# Designing a minibinder against DivK

The surface that the binder covers on DivK, a bacterial response regulator of polar differentiation, is formed mainly by one helix and a neighboring loop. It offers both greasy and charged side chains.

Target sequence: MAKILIVEDNDMNLDMLSRRLQRKGYETASARDGQAGVEQALSDKPDLILMDMSLPVIDGWEATRQIKANPDTKTIPVVALTAHAMQSDRDKAMEAGCDEFYTKPIELPGLLEIIKKLLDG

Starting binder, 66 residues: QEEADEAYRIAKELMYEYAGNDPFYRRYFRYLERLYRKGEYDEFLEFLKGVIEMIIEEEAEERLNR

Computed backbone of the complex, before any changes:
């Protein structure tokens, strides 16, 4: 059973996404800010991270950079969740080291396809 | 605003249909009402879309499983 860490500061968005992923057979873990996300990536060693980019304390771009800079967590795939599909957001994702980029609002079939791709690879 | 007002009317109907003994849906609809009353219309519409999609997914799953 693959474990997905969801980093999201909105409790209701986090709860809904977690429930939807659990119904699809994933185990989920949660972090509510970028710093907590970095720490849980190290302690929980999830199989994949869904990183909301608009996070308090440190943002998702910085959290991703820290995860990818640490040899203990750098191999964990990170999917950037962002509100905008602009090229600058894609560039930010690539510069931070994200493995995939996904534009909100979340449509679960598309997100699941990305998750399966990254977990299989 | 007008899109959000129509969506709110739909959300209330869905609440009556789905918020009975399911604590997850009850929490979601309470949050939706709070967003609407605060005028957070973009967030309201986005979250409502997610709730509707989740309902559709769960109903489809139940029909297959009987």

The target helix presents M12 and M16 near one end and the basic R19, R20, R23 and K24 toward the other. The target loop runs from K104 to E107. The starting binder meets this surface with its second and third helices.

All structures and binding effects here come from computation, not experiment. Each design makes one or more swaps in the template, meaning the best binder so far, and is compared with it.

## Design 1: Q1H+G50E

With Q1H+G50E, the binder is predicted to hold the target more tightly. G50, in helix 3, only grazes target M16 and R20. Glutamate reaches farther, packing against target M16, P105 and I106 and hydrogen bonding to the I106 backbone, although binder E53 loses its salt bridge to target R20. Position 1 makes no steady contact either way, so E50 is the likelier cause, but it is not tested alone. This design becomes the template.

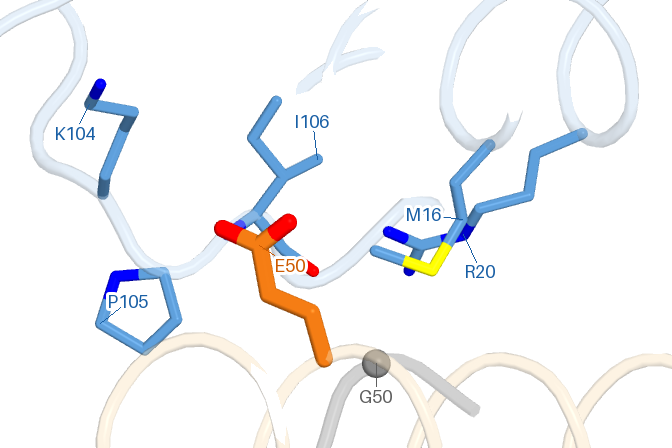
G50E near target M16, R20, P105 and I106, with the old side chain in gray, the new one in orange and target residues in blue. Each close-up shows one of several predicted models, with close polar atoms joined by dashes; the description keeps to bonds found in a majority of the models.

## Design 2: V51F

Relative to the template, V51F seems to favor complex formation. Valine in helix 3 scarcely reaches target M16, whereas phenylalanine packs against it. Aromatic rings suit methionine's flexible, sulfur-containing side chain, which plausibly explains the gain. Binder E46 also gains packing on target P105, while binder K49 and E53 form salt bridges with target E107 and R20, respectively. F51 is carried forward.

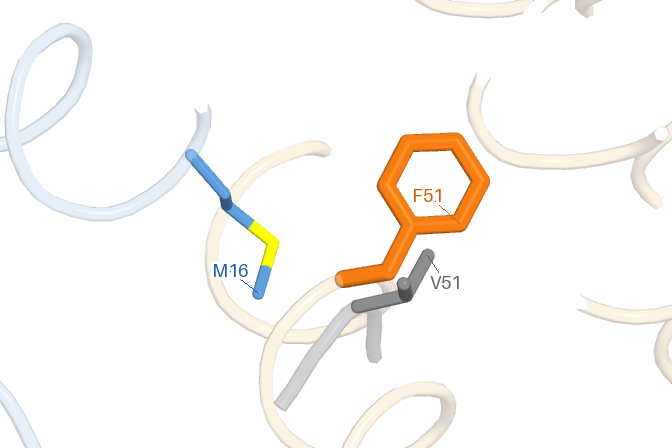
V51F beside target M16.

## Design 3: E46T+E53D

For the E46T+E53D variant, predicted affinity rises. Both swaps lie in helix 3. Threonine packs on target P105 as glutamate did. E53 formed a salt bridge with target R20 but sat near the like charge of target E107; the shorter aspartate only brushes target R20 and I106. Binder K49 also loses its bridge to E107. Relief of repulsion may outweigh the lost pairings, though neither swap is isolated. Both join the template.

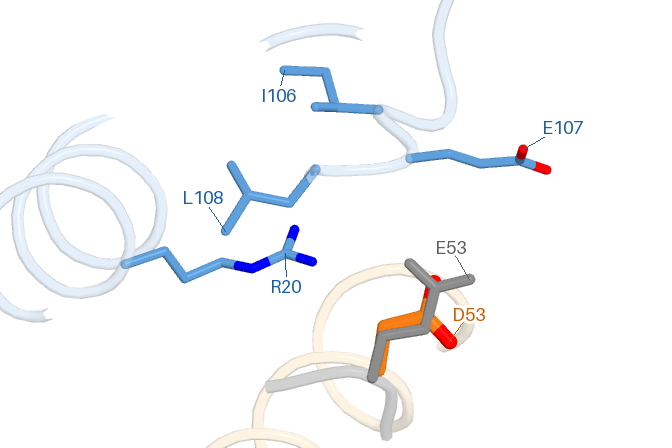
E53D near target R20, I106, E107 and L108.

## Design 4: L32V+M54A

The L32V+M54A variant is expected to lose much of its affinity. Position 32, in helix 2, has no steady target contact before or after. At 54, in helix 3, alanine still touches target M16 and R20, but with far less surface than methionine. Binder F47 loses its packing on M16, and binder Y28 and E43 lose hydrogen bonds to target D15 and N13. This design cannot separate the two swaps, and neither is kept.

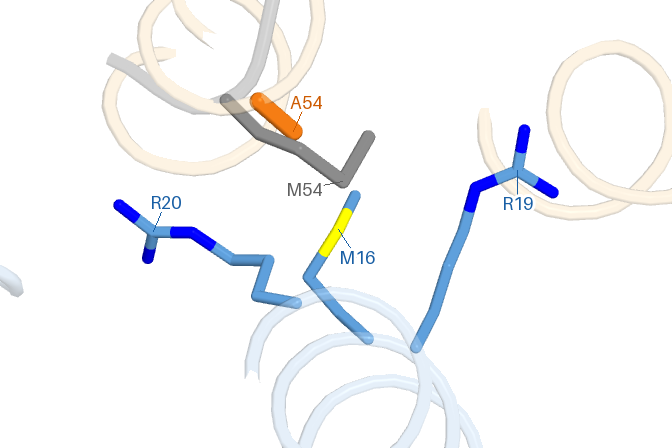
M54A near target M16, R19 and R20.

## Design 5: Y28H+M54A

With Y28H+M54A, the binder appears to bind far less tightly. In helix 2, histidine keeps tyrosine's packing on target M12 and M16, but hydrogen bonds to the M12 backbone instead of target D15. A54 now touches only target R20, and binder E50 also loses contact with M16. Thinner coverage of that methionine may be the cost. The template stands.

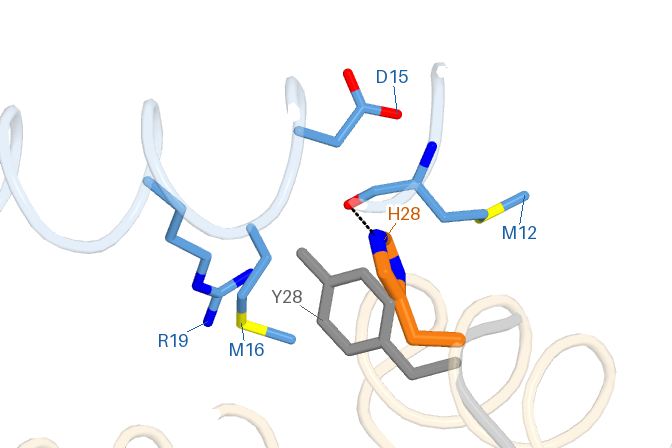
Y28H near target M12, D15, M16 and R19.

## Design 6: F47H+E58D

Compared with the template, F47H+E58D seems to disfavor complex formation. F47, in helix 3, spans target M12, N13 and M16. The more polar histidine packs and hydrogen bonds with N13 but leaves both methionines. Farther along, D58 keeps the salt bridge to target R23 and gives up the one to R19. Either loss could matter, and both swaps are dropped.

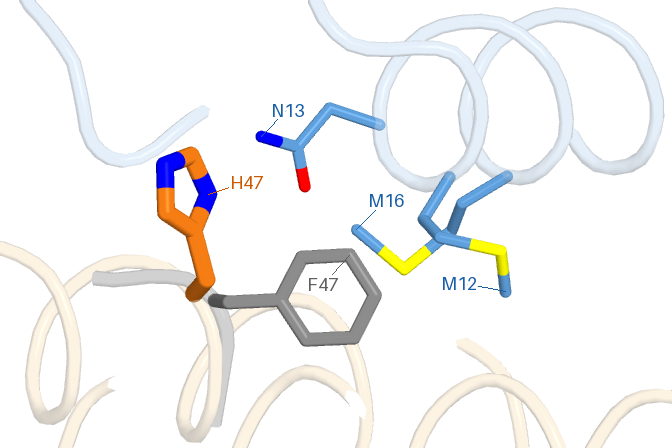
F47H near target M12, N13 and M16.

## Design 7: E50D+E57Y

For the E50D+E57Y variant, computed affinity falls sharply. Aspartate retains contact with target M16 and the hydrogen bond to the I106 backbone, but no longer packs on P105 or I106. In the same helix, Y57 trades a salt bridge with target R20 and packing on L108 for contact with P109. Binder D53 picks up R20, apparently without making up the difference. Neither swap is retained.

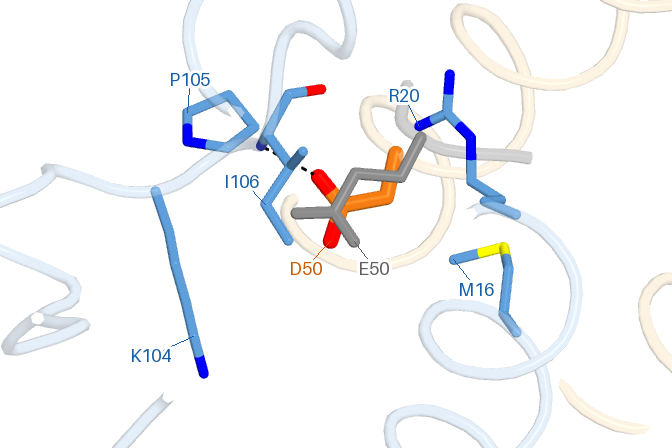
E50D near target M16, R20, P105 and I106.

## Design 8: E43Y+D53N

The E43Y+D53N variant is predicted to lose affinity. E43, in helix 3, hydrogen bonds to target N13, whereas tyrosine merely skims target S54. Position 53 stays at the fringe, near target R20 and I106 and now E107, but loses its charge. Binder F47 also slips off target M12 and M16, so the cost may be indirect. The template is unchanged.

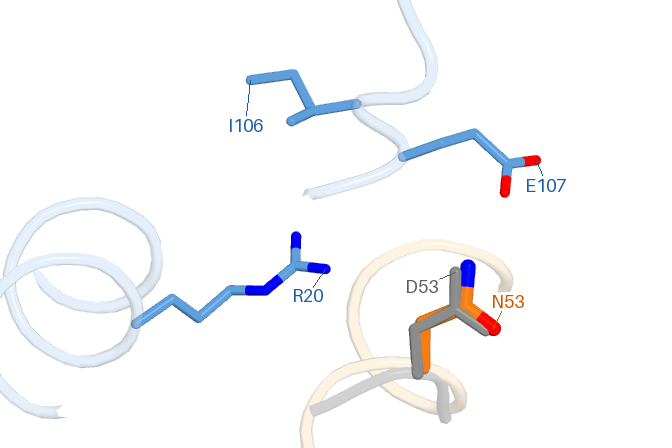
D53N near target R20, I106 and E107.

## Design 9: A60E

With A60E, the binder appears to bind about as tightly as before. Neither side chain at this helix 3 position touches the target steadily, so the added charge has no lasting partner there. Binder E43 shifts its hydrogen bond from target N13 to N10. The swap is not adopted.

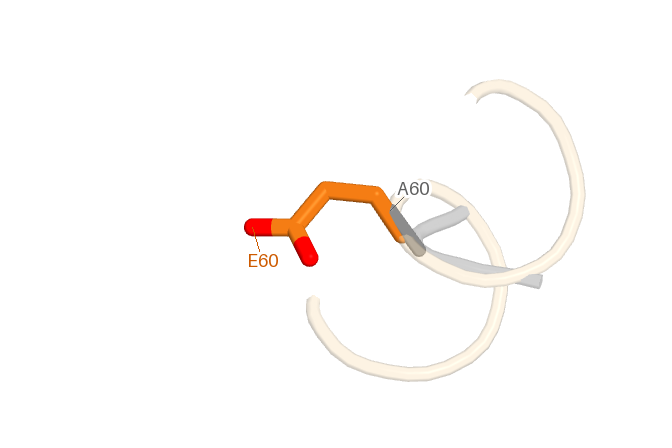
A60E, with no target residue close enough to draw.

## Design 10: M54A

Relative to the template, M54A alone seems to strongly disfavor complex formation. Alanine still meets target M16 and R20, but a methyl group probably cannot fill the space that methionine occupies between them. Binder Y28 and E43 lose their hydrogen bonds, and F47 leaves target M12. This swap is sufficient to account for designs 4 and 5, which therefore say little about L32V or Y28H. M54 stays.

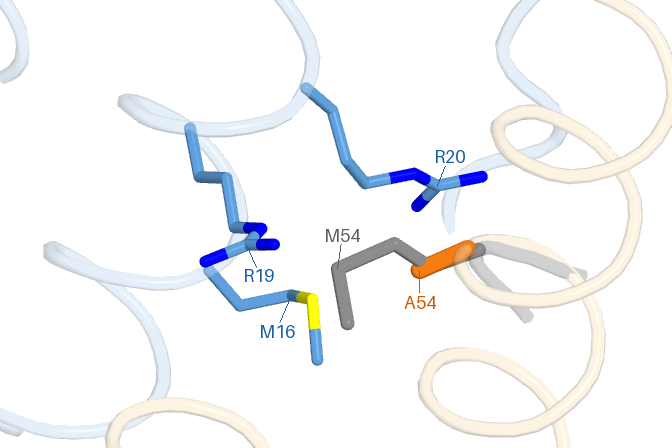
M54A on its own, near target M16, R19 and R20.

## Design 11: E6R

For the E6R variant, predicted affinity stays roughly level. Position 6 lies in helix 1 and has no steady target contact with either charge, which probably explains why the reversal matters so little. The template keeps E6.

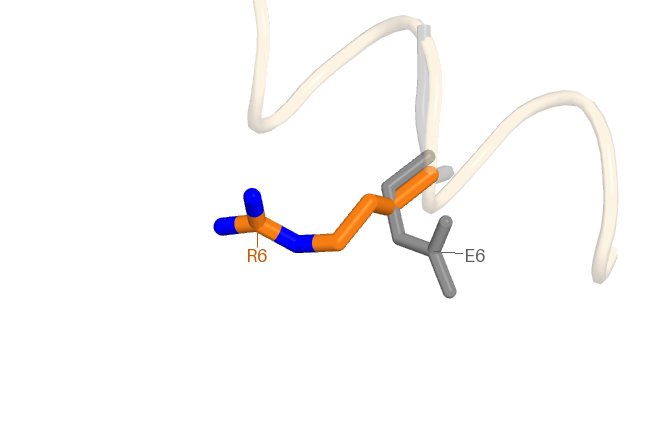
E6R, with no target residue near enough to show.

## Design 12: E40K

The E40K variant is expected to keep about the template's affinity. This loop position makes no lasting contact as glutamate or lysine. Binder E43 loses its hydrogen bond to target N13, suggesting that this bond contributes little. E40 remains.

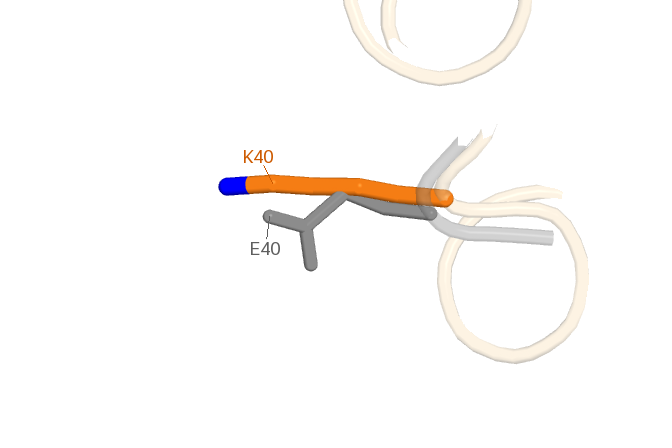
E40K, with no target residue within drawing range.

## Design 13: Y25W

With Y25W, the binder is predicted to bind far less tightly. Tyrosine in helix 2 makes only glancing contact with target R19. The tryptophan variant cannot be placed reliably on the target, so no new contacts can explain the result. The larger ring may disturb the binder's own packing, but that is conjecture. Y25 is kept.

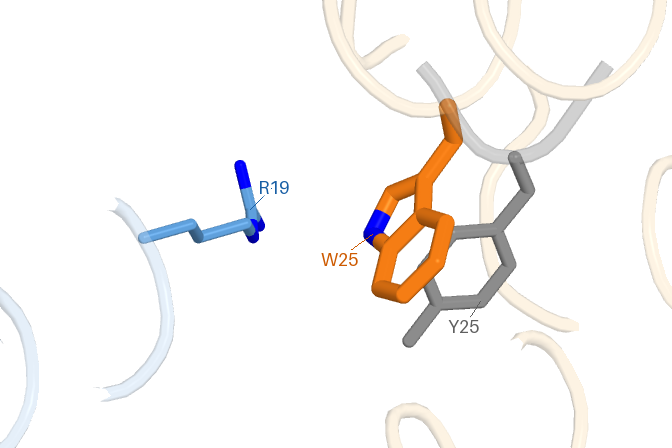
Y25W near target R19.

## Design 14: E50F+E57A

Against the template, E50F+E57A seems to weigh heavily against complex formation. Phenylalanine packs on target M16, L17 and R20, but leaves P105 and I106 and cannot supply glutamate's hydrogen bond. A57 hardly reaches target R20, giving up both the salt bridge and the packing on L108. As in design 7, positions 50 and 57 change together, so their shares remain unknown. Both glutamates stay.

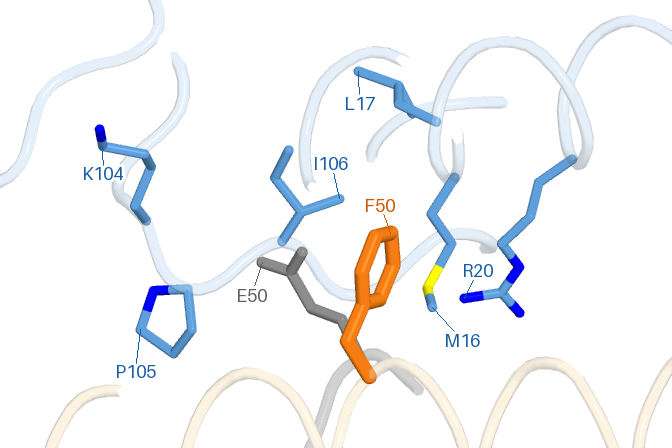
E50F near target M16, L17, R20, P105 and I106.

## Design 15: E58L+E61N

For the E58L+E61N variant, modelled affinity falls. These helix 3 glutamates form salt bridges with target R23, and E58 also with R19. Leucine keeps only the packing on R23, and asparagine makes marginal contact. Binder D22 loses its bridge to R19 too. Neutral side chains appear to suit this basic patch poorly, and the template stands.

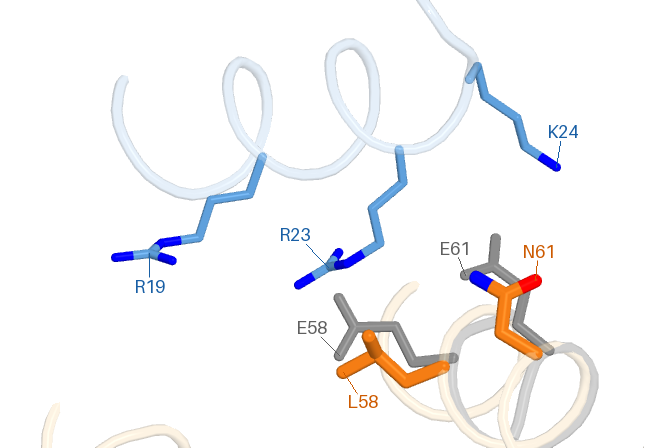
E58L+E61N near target R19, R23 and K24.

## Design 16: Y28H+L48A

The Y28H+L48A variant is predicted to gain affinity. Histidine again hydrogen bonds to the backbone of target M12 and packs on that residue, giving up tyrosine's contacts with D15 and M16. Position 48, in helix 3, has no steady target contact either way. Binder F24 gains packing on target D15 and R19, and E62 pairs with target R23.

Unlike design 5, this one retains M54, so a swap seen in a poor combination can deserve another look. Neither swap is isolated, and both enter the template.

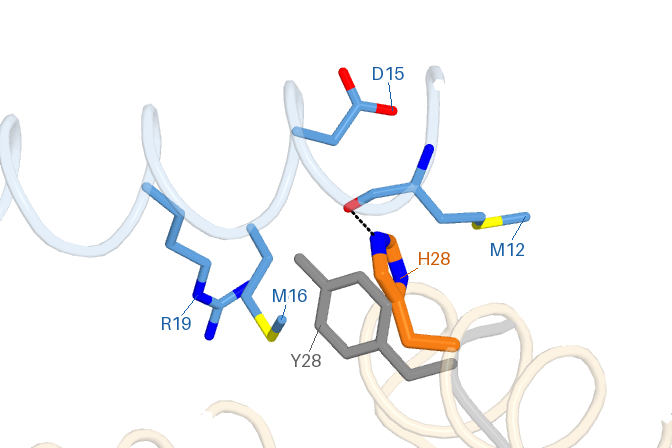
Y28H near target M12, D15, M16 and R19.

## Design 17: H28F+E57D

With H28F+E57D, the binder appears to bind much less tightly. Phenylalanine packs on target M12, D15 and M16 but cannot make histidine's hydrogen bond. The shorter D57 pairs with target K24 in place of R20 and leaves L108. Binder D53 takes up R20 and the L108 backbone, while F51 loses target M16. Either swap could be responsible, and neither is kept.

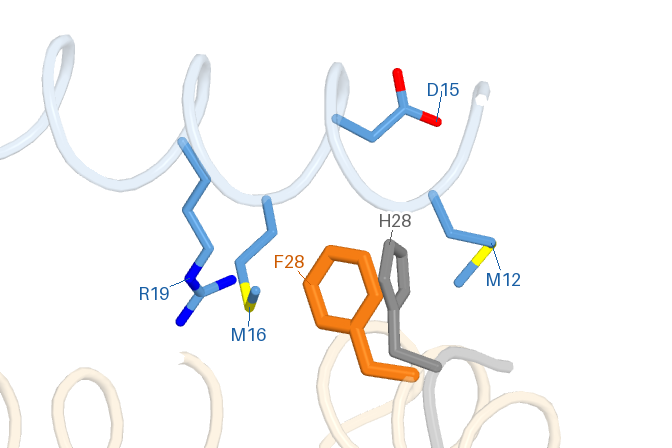
H28F near target M12, D15, M16 and R19.

## Design 18: I55V

Relative to the template, I55V seems to leave complex formation largely unaffected. Neither residue at this helix 3 position contacts the target steadily. Binder E57 gains a salt bridge to target K24 and loses its packing on L108, with no evident net effect. I55 remains.

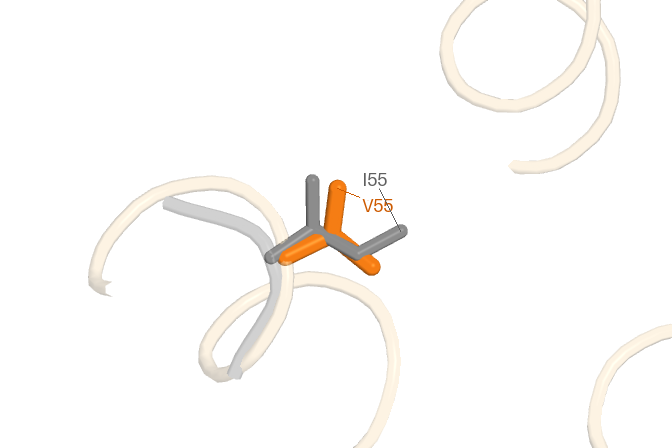
I55V, with no target residue close enough to draw.

## Design 19: E2P

For the E2P variant, predicted affinity rises. Position 2 has no steady target contact before or after, and binder R27 loses its salt bridge to target D15, so the contacts do not explain the gain. Proline often fits well at the start of a helix and might steady helix 1. The swap is kept.

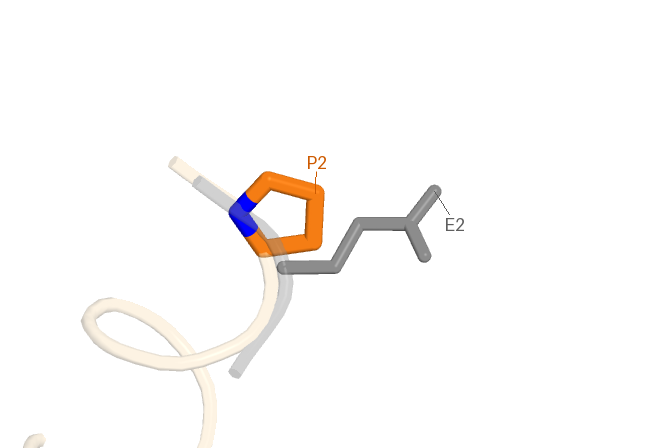
E2P, with no target residue near enough to show.

## The resulting binder

Design 19 is the best overall, carrying Q1H+E2P+Y28H+E46T+L48A+G50E+V51F+E53D. It is predicted to bind far better than the starting binder, and its interface is modelled with confidence.

Final sequence: HPEADEAYRIAKELMYEYAGNDPFYRRHFRYLERLYRKGEYDEFLTFAKEFIDMIIEEEAEERLNR

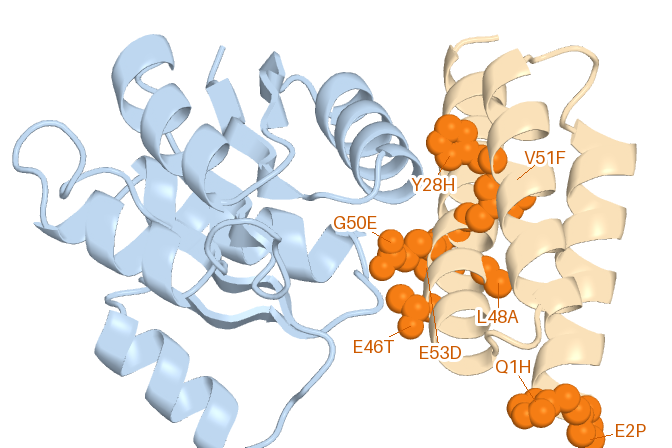
The whole final complex, with the target in pale blue, the binder in pale orange and side chains that differ from the start as orange spheres.

## What DivK wants from a binder

The predictions favor large hydrophobic side chains around target M12 and M16, supplied by binder F47, F51 and M54, with F24 and Y31 alongside. Single swaps support F51 and M54 most directly. At binder position 28, they lean toward a ring that can hydrogen bond, with histidine reaching the M12 backbone.

At the target loop, they favor binder E50, long enough to pack on P105 and I106 while bonding to the backbone, with T46 and K49 also resting on P105. Against target R19, R20, R23 and K24, they favor acidic partners: binder D22, E57, E58, E61 and E62. The short D53 may help by limiting repulsion from target E107. Much of this evidence comes from paired swaps.

The predictions argue against alanine at binder position 54 and tryptophan at 25. Less directly, they discourage histidine at 47 and shortening or neutralizing the glutamates at 50, 57 and 58, or neutralizing E61. Swaps away from the interface mostly change little, though E2P shows that they can matter.